# Designing a minibinder against acylphosphatase

The target is acylphosphatase from *Pisciglobus halotolerans*.

Target sequence: MLITWINKLRKKIAPAPAVDPKEFKTKGDHRQMKKVRILVKGMVQGVGFRYTTKMLADKLGIAGIVRNENDGSVYIEANGSPERIDAFIDGIKRSPSPSASVEDVTVEEDESIEERMNFTVTN

Starting binder: SYDPKLLYRILRIIRKYLKKLKNAKDPGARKKLIDKIYPLMLEFFPNIEEYNEDIKRTTDPEEKKRKERTKEELKARMEKYVDEFVKLRAQ

Predicted starting complex, target first:
Amino acid sequence: MLITWINKLRKKIAPAPAVDPKEFKTKGDHRQMKKVRILVKGMVQGVGFRYTTKMLADKLGIAGIVRNENDGSVYIEANGSPERIDAFIDGIKRSPSPSASVEDVTVEEDESIEERMNFTVTN
Amino acid sequence: SYDPKLLYRILRIIRKYLKKLKNAKDPGARKKLIDKIYPLMLEFFPNIEEYNEDIKRTTDPEEKKRKERTKEELKARMEKYVDEFVKLRAQ
Repeated sequence: MLITWINKLRKKIAPAPAVDPKEFKTKGDHRQMKKVRILVKGMVQGVGFRYTTKMLADKLGIAGIVRNENDGSVYIEANGSPERIDAFIDGIKRSPSPSASVEDVTVEEDESIEERMNFTVTN
Repeated sequence: SYDPKLLYRILRIIRKYLKKLKNAKDPGARKKLIDKIYPLMLEFFPNIEEYNEDIKRTTDPEEKKRKERTKEELKARMEKYVDEFVKLRAQ
């Protein structure tokens, strides 16, 4: 029931379909894959941060997840080429959301992270 | 448990940008405002889902009823803002 209501509203707010082909690949050659955990602290929940992070990731060809943590922080896992991961981290540090205030960004490389094909917002 | 303050924060920011969009005539300024509103609206959905899960876990009948009423109020405000957003974007 709630999911039906959500899907109705998501459809209403969706932008017109884009005809511009975007990058369809989110990863390069295996020898160039970088995997990171990112923890973001600040005024980062309830300010559009997760979805502006997804928009940034999609623009850069980064796969992964983003979610809110109980302590008010935002947690991210990301995989992509080293250059794209570095650009993504830089974008996070500058804040992808104009309503957010990023106060601290901790980055850890971790090869055990699941390699993903797209970037999703999780609960 | 989930604190609905995040839902109210999202709605407050959306309302602020909708007021600005209503008065904006420059196409570039309008696009910037639309691009700010859209991810805030998307952010509302996982937060209302989490609130709904908190309601399911609430055992006290009176507290549960109060939370359900709050949820319906929040949904109604969001619907109003979505309708306004769609109308303003089409201008």

All structures and binding effects described here are computational predictions, and none was measured experimentally.

## Trial 1: M78F

Binder M78, in helix 3, rests against target W5. Replacing it with phenylalanine is predicted to be harmless. The ring keeps W5 and also reaches target L9, but the extra contact brings no clear gain, so the starting design remains the incumbent, the best design so far.

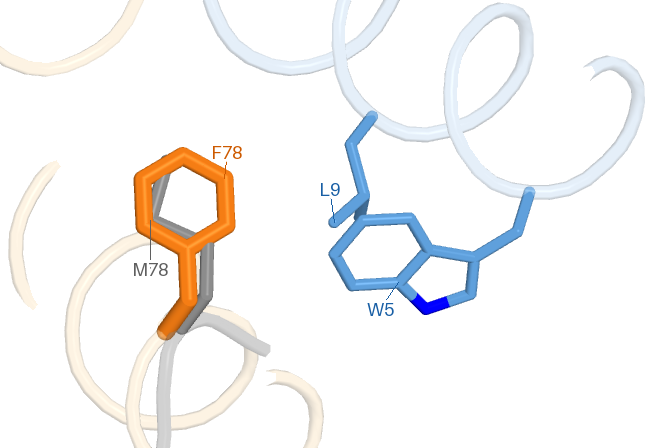
M78F beside target W5 and L9, with the old side chain in gray, the new one in orange and target residues in blue. Dashes in these pictures mark polar contacts in a single prediction; only those that persist from model to model count as bonds in the text.

## Trial 2: K75E + R89F

In binder helix 3, K75 lies against target L2 and W5, while R89 hydrogen-bonds to the backbone of target K12 and I13. The pair is predicted to be very harmful and is dropped. No reliable bound structure emerges. Phenylalanine cannot supply arginine's hydrogen bonds, but the charge reversal at 75 could also be responsible.

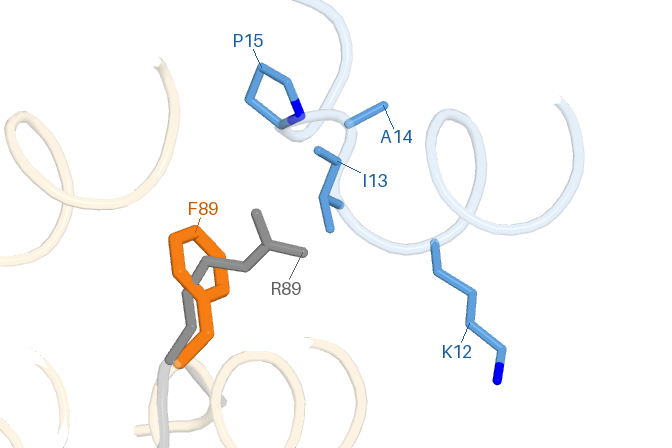
R89F, overlaid on the earlier design's pose, with target K12, I13, A14 and P15.

## Trial 3: M41L

Binder M41, in helix 2, touches target I13. With leucine here, predicted binding is essentially unchanged, and the incumbent stays. Leucine preserves the contact, suggesting that either nonpolar side chain can do this job.

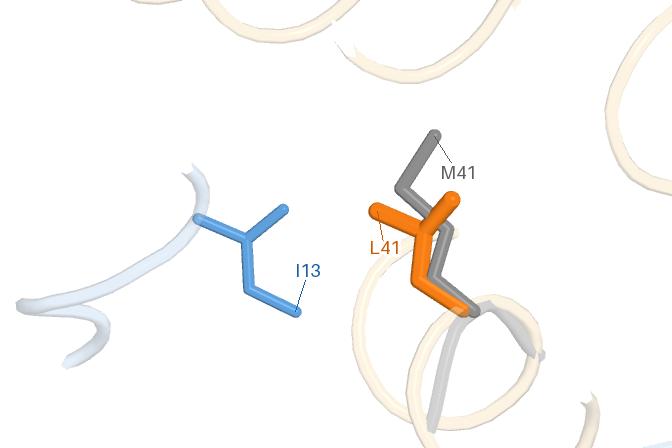
M41L next to target I13.

## Trial 4: L40A

Binder L40, in helix 2, sits against target V47. Shortening it to alanine is predicted to be harmless, though not worth keeping. A40 makes no lasting contact, and binder L6 and I13 lose target Q45 and V47, respectively. These contacts appear individually modest in value.

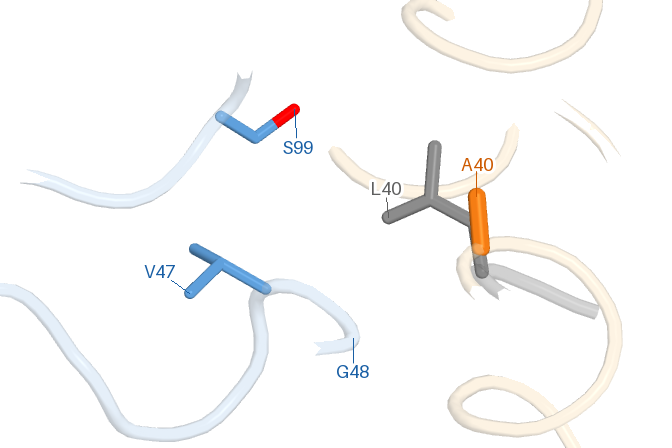
L40A with target V47, G48 and S99.

## Trial 5: N47D

Binder N47, in helix 2, only grazes target R50 and N68. Aspartate is predicted to strengthen binding greatly, and this variant becomes the incumbent.

D47 forms a salt bridge with target R50. Binder E43, already paired with that arginine, gains a hydrogen bond to its backbone and a contact with target Y51, while binder L40 reaches target G48. Adding negative charge with almost no change in size probably complements R50 and settles the neighboring interface.

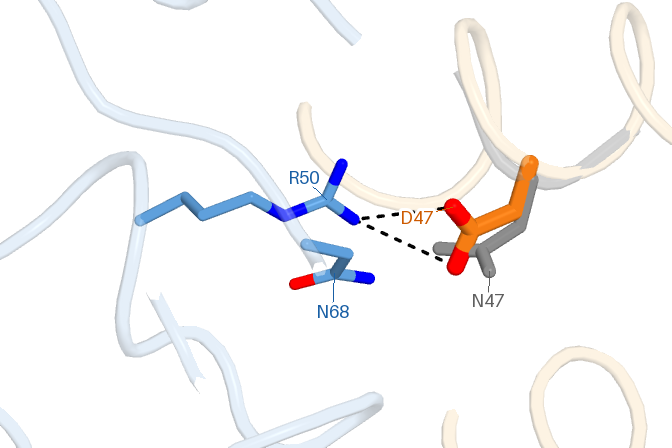
N47D beside target R50 and N68.

## Trial 6: R9Y + L42Y

Binder R9, in helix 1, touches target M43 and G46 and hydrogen-bonds to the backbone of target Q45. Binder L42, in helix 2, meets target Y51. The variant is expected to be a much weaker binder and is discarded.

Y9 only brushes target G46 and V47, and binder Y17 loses its hydrogen bond to target S99. Y42 keeps Y51 and adds target I13. The lost hydrogen bonds may explain the decline, although extra bulk at 42 could contribute.

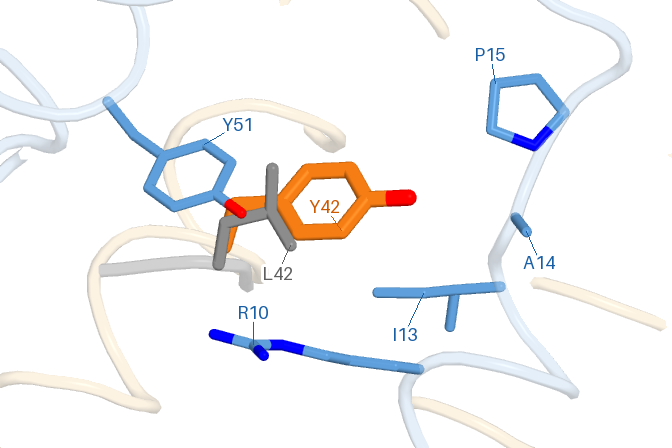
L42Y among target R10, I13, A14, P15 and Y51.

## Trial 7: F44W + R89F

Binder F44, in helix 2, contacts target W5, and binder R89 bonds to the backbone of target K12 and I13. These changes are predicted to weaken binding severely and are not kept. The complex cannot be modelled with confidence. Sharing R89F with trial 2 casts suspicion on that change, but neither trial isolates it.

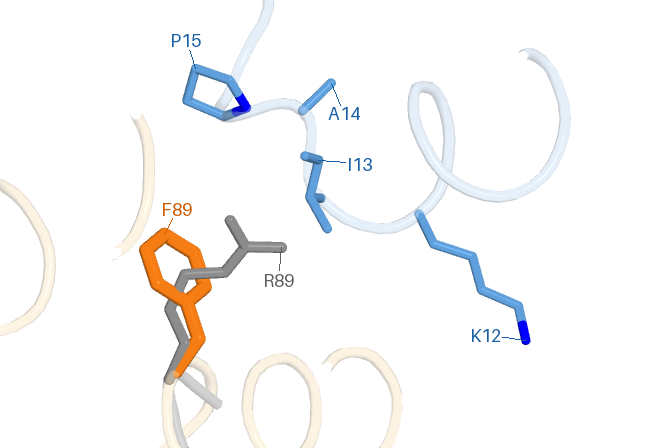
R89F, placed on the earlier design's pose, near target K12 through P15.

## Trial 8: M41A + E43R

Binder M41 touches target I13. Binder E43, also in helix 2, hydrogen-bonds to the backbone of target G48, F49 and R50 and forms a salt bridge with R50. The combination is predicted to be very harmful, so the incumbent stands.

The binder shifts: R43 now meets target S97 and P98, A41 scarcely reaches I13, and binder R9 loses its backbone hydrogen bond. Arginine is probably a poor match for a site offering backbone NH groups and positive charge, though trimming M41 may also cost something.

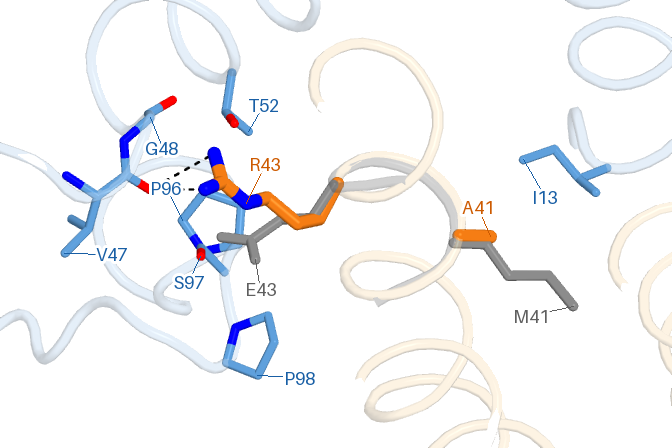
E43R + M41A, with the old binder overlaid on the new pose, near target I13, V47, G48, S97 and P98.

## Trial 9: M78V

Binder M78 leans on target W5. Valine is predicted to be harmless, and the incumbent is retained. V78 still touches W5, although binder F45 no longer does. With trial 1, this suggests that position 78 accepts nonpolar side chains of quite different sizes.

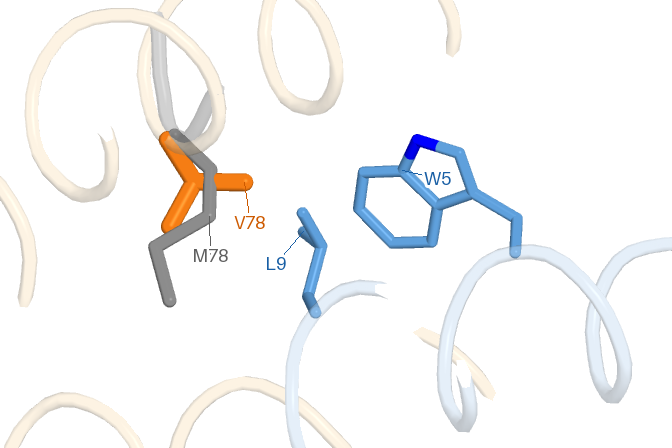
M78V with target W5 and L9.

## Trial 10: K36A + E49Q

In binder helix 2, K36 touches target P98 and E49 touches target I6. The variant is expected to be a stronger binder and becomes the incumbent, with D47 retained.

A36 has only a faint contact with P98, while Q49 keeps I6. Removing charges beside nonpolar residues might lower the cost of shedding water, but the contacts offer no clear explanation, and neither change can be credited alone.

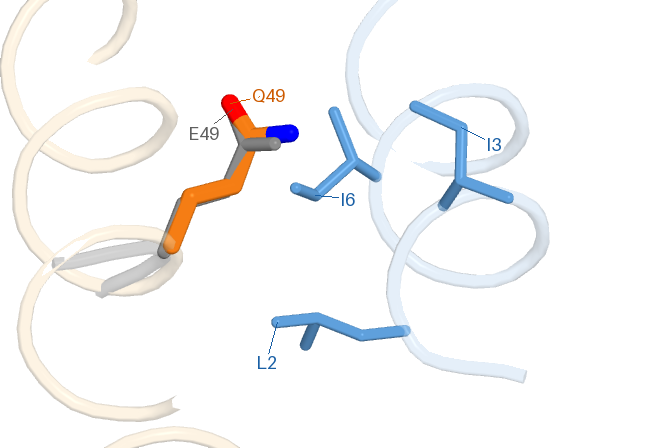
E49Q beside target L2, I3 and I6.

## Trial 11: P46L

Binder P46, in helix 2, lies against target Y51. Leucine leaves predicted binding about level and is not adopted. L46 skims target R50, V121 and T122, and binder I48 picks up target L2. The lost and gained contacts may roughly cancel.

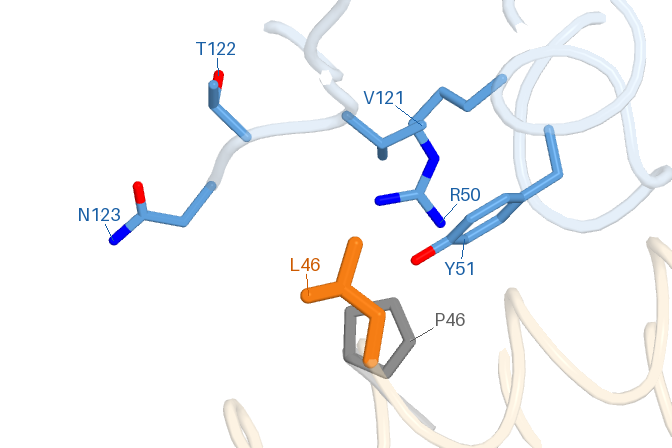
P46L with target R50, Y51, V121, T122 and N123.

## Trial 12: Y38H + L42N

Binder Y38, in helix 2, covers target I13, P15 and M55, while binder L42 meets target Y51. Together the changes are predicted to weaken binding, and they are dropped. H38 loses M55 and only grazes the other residues, while N42 still touches Y51. Both new side chains are more polar, which probably suits this largely nonpolar surface less well.

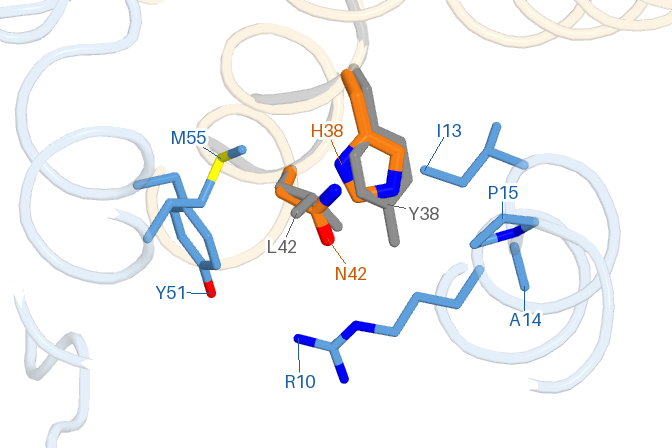
Y38H + L42N with target I13, P15, Y51 and M55.

## Trial 13: P46L + K87R

Binder P46 contacts target Y51, whereas binder K87, in helix 3, has no persistent target partner. The pair is predicted to be harmless, leaving the incumbent in place. L46 touches Y51 this time, R87 stays uninvolved, and binder E43 loses a hydrogen bond to the backbone of target V47. Position 46 again seems tolerant of leucine.

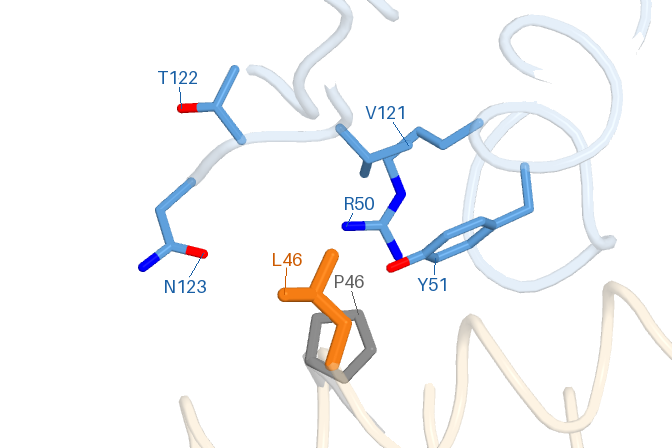
P46L near target R50, Y51 and V121 through N123.

## Trial 14: Y2L + L42N

Binder Y2, in a loop, makes no stable target contact, and binder L42 rests on target Y51. This variant is expected to be a far weaker binder and is set aside.

Binder L2 remains unengaged, and N42 keeps Y51. Binder Y38 gains a hydrogen bond to the backbone of target I13, but both Y38 and binder P39 lose target M55, and binder L40 loses target G48. Helix 2 may be seated less snugly, though the contacts reveal no role for Y2L.

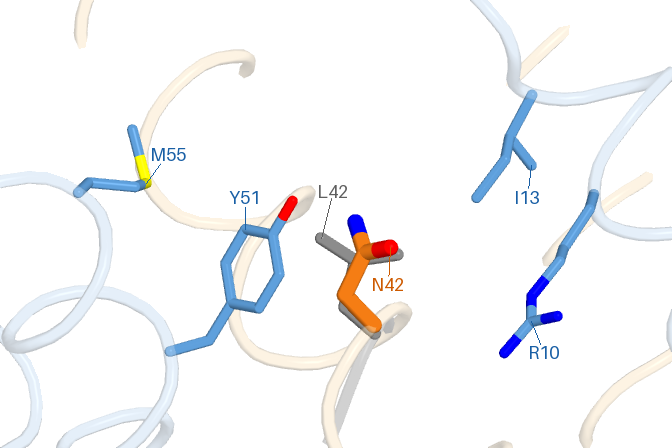
L42N with target R10, I13, Y51 and M55.

## Trial 15: Y38F + M78K

Binder Y38 spans target I13, P15 and M55, and binder M78 touches target W5. The predicted effect is very harmful, and neither change is kept. No dependable binding pose is found. Lysine may disrupt a position that has accepted nonpolar replacements, but loss of the tyrosine hydroxyl cannot be ruled out.

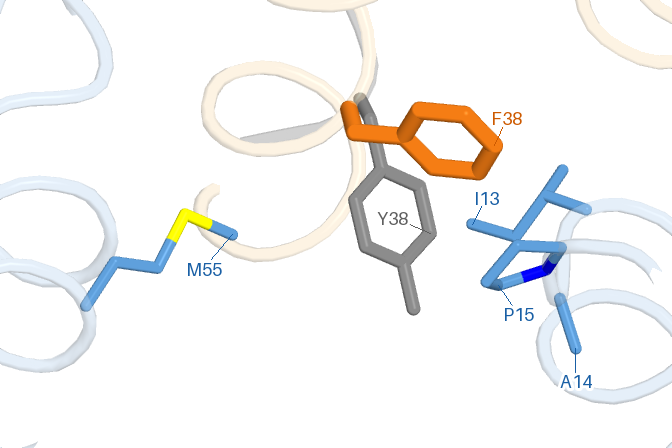
Y38F, superimposed on the earlier design's pose, with target I13, A14, P15 and M55.

## Trial 16: E43L + D47E

Binder E43 hydrogen-bonds to the target backbone from V47 through R50, and both it and binder D47 form salt bridges with target R50. Changing both is predicted to weaken binding sharply, so the incumbent stays.

L43 retains only target Y51, and E47 finds no steady partner despite its charge. Binder R9 also loses its backbone hydrogen bond, while binder Y17 and A36 gain target P98. Losing the polar network around R50 is the likely cause, although the two changes cannot be separated.

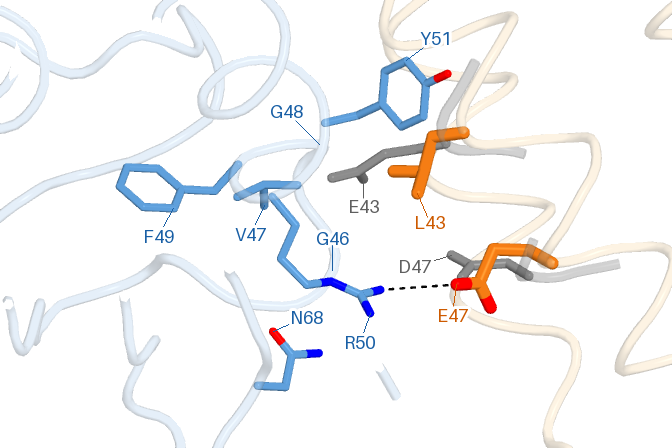
E43L + D47E beside target G46 through Y51 and N68.

## Trial 17: L42R + F44Y

Binder L42 and F44 lie against target Y51 and W5, respectively. The variant is expected to be a much weaker binder and is discarded. Its placement on the target is too uncertain to interpret. Adding a charge and a hydroxyl at nonpolar positions may be costly, but either could dominate.

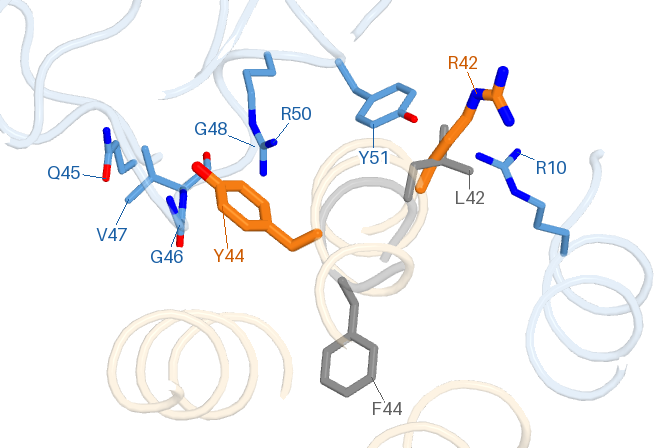
F44Y + L42R, overlaid on the earlier design's pose, with target R10, V47, G48, R50 and Y51.

## Trial 18: L42N

Binder L42, which touches target Y51, now changes alone. Asparagine is predicted to be harmful and is not kept. N42 still meets Y51, but binder R9, Y38 and P46 lose target M43, M55 and Y51, respectively. Leucine's nonpolar shape probably supports the surrounding fit. L42N could therefore account for the decline in trial 12, but seemingly only part of the larger one in trial 14.

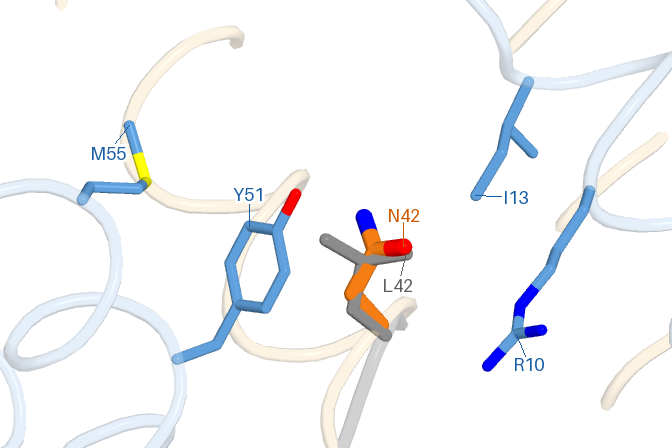
L42N near target R10, I13, Y51 and M55.

## Trial 19: P39L

Binder P39, in helix 2, nestles against target Y51, T52 and M55. Leucine is predicted to weaken binding, and the incumbent holds. L39 keeps these partners, but binder Y38 loses M55 and binder P46 loses Y51. The compact proline may let its neighbors approach more closely.

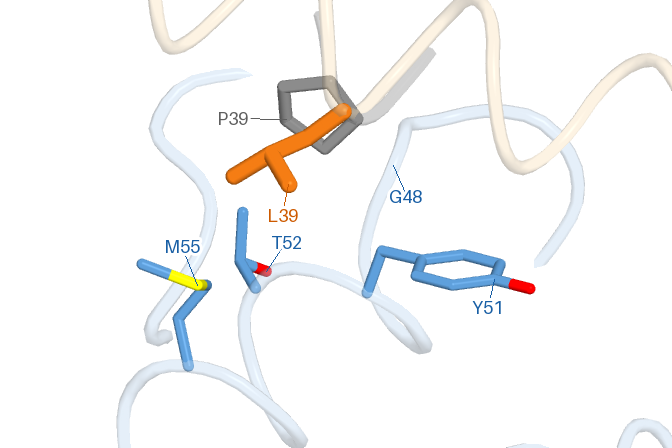
P39L with target G48, Y51, T52 and M55.

## The final design and what the target wants

The best design comes from trial 10 and carries K36A + N47D + E49Q. It is expected to be a much stronger binder than the starting design, and its interface is modelled with confidence.

Final binder: SYDPKLLYRILRIIRKYLKKLKNAKDPGARKKLIDAIYPLMLEFFPDIQEYNEDIKRTTDPEEKKRKERTKEELKARMEKYVDEFVKLRAQ

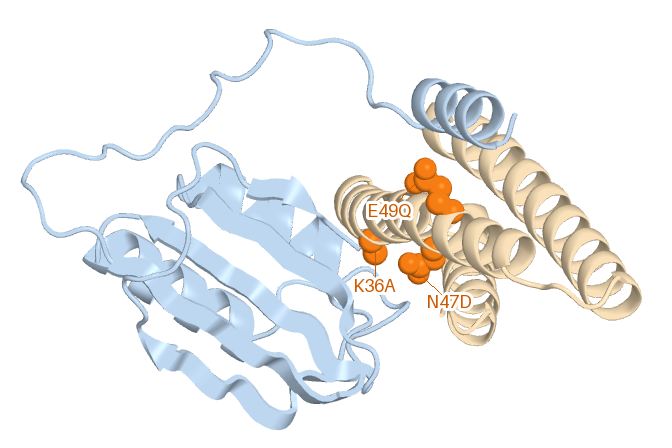
The final complex, with the target in pale blue, the binder in pale orange and side chains that differ from the start as orange spheres.

Above all, the predictions favor acidic side chains facing target R50: aspartate at binder 47, the only gain traced to a single change, and glutamate at 43, which also bonds to the adjacent target backbone. Around target I13, Y51 and M55, they favor compact proline at binder 39 and leucine at 42, alongside Y38. Binder A36 and Q49 are favored as a pair.

Binder R9 and R89 supply backbone hydrogen bonds and seem worth preserving, although each was changed only in combination. Binder F45, E79, V82 and D83 engage the target helix running from W5 to I13, but were never varied. Binder positions 40, 41, 46 and 78 accept some nonpolar alternatives without predicted gain.

The predictions argue against asparagine at binder 42 and leucine at 39. Less certainly, they warn against removing the acid at 43 or putting charge at the nonpolar positions 42 and 78.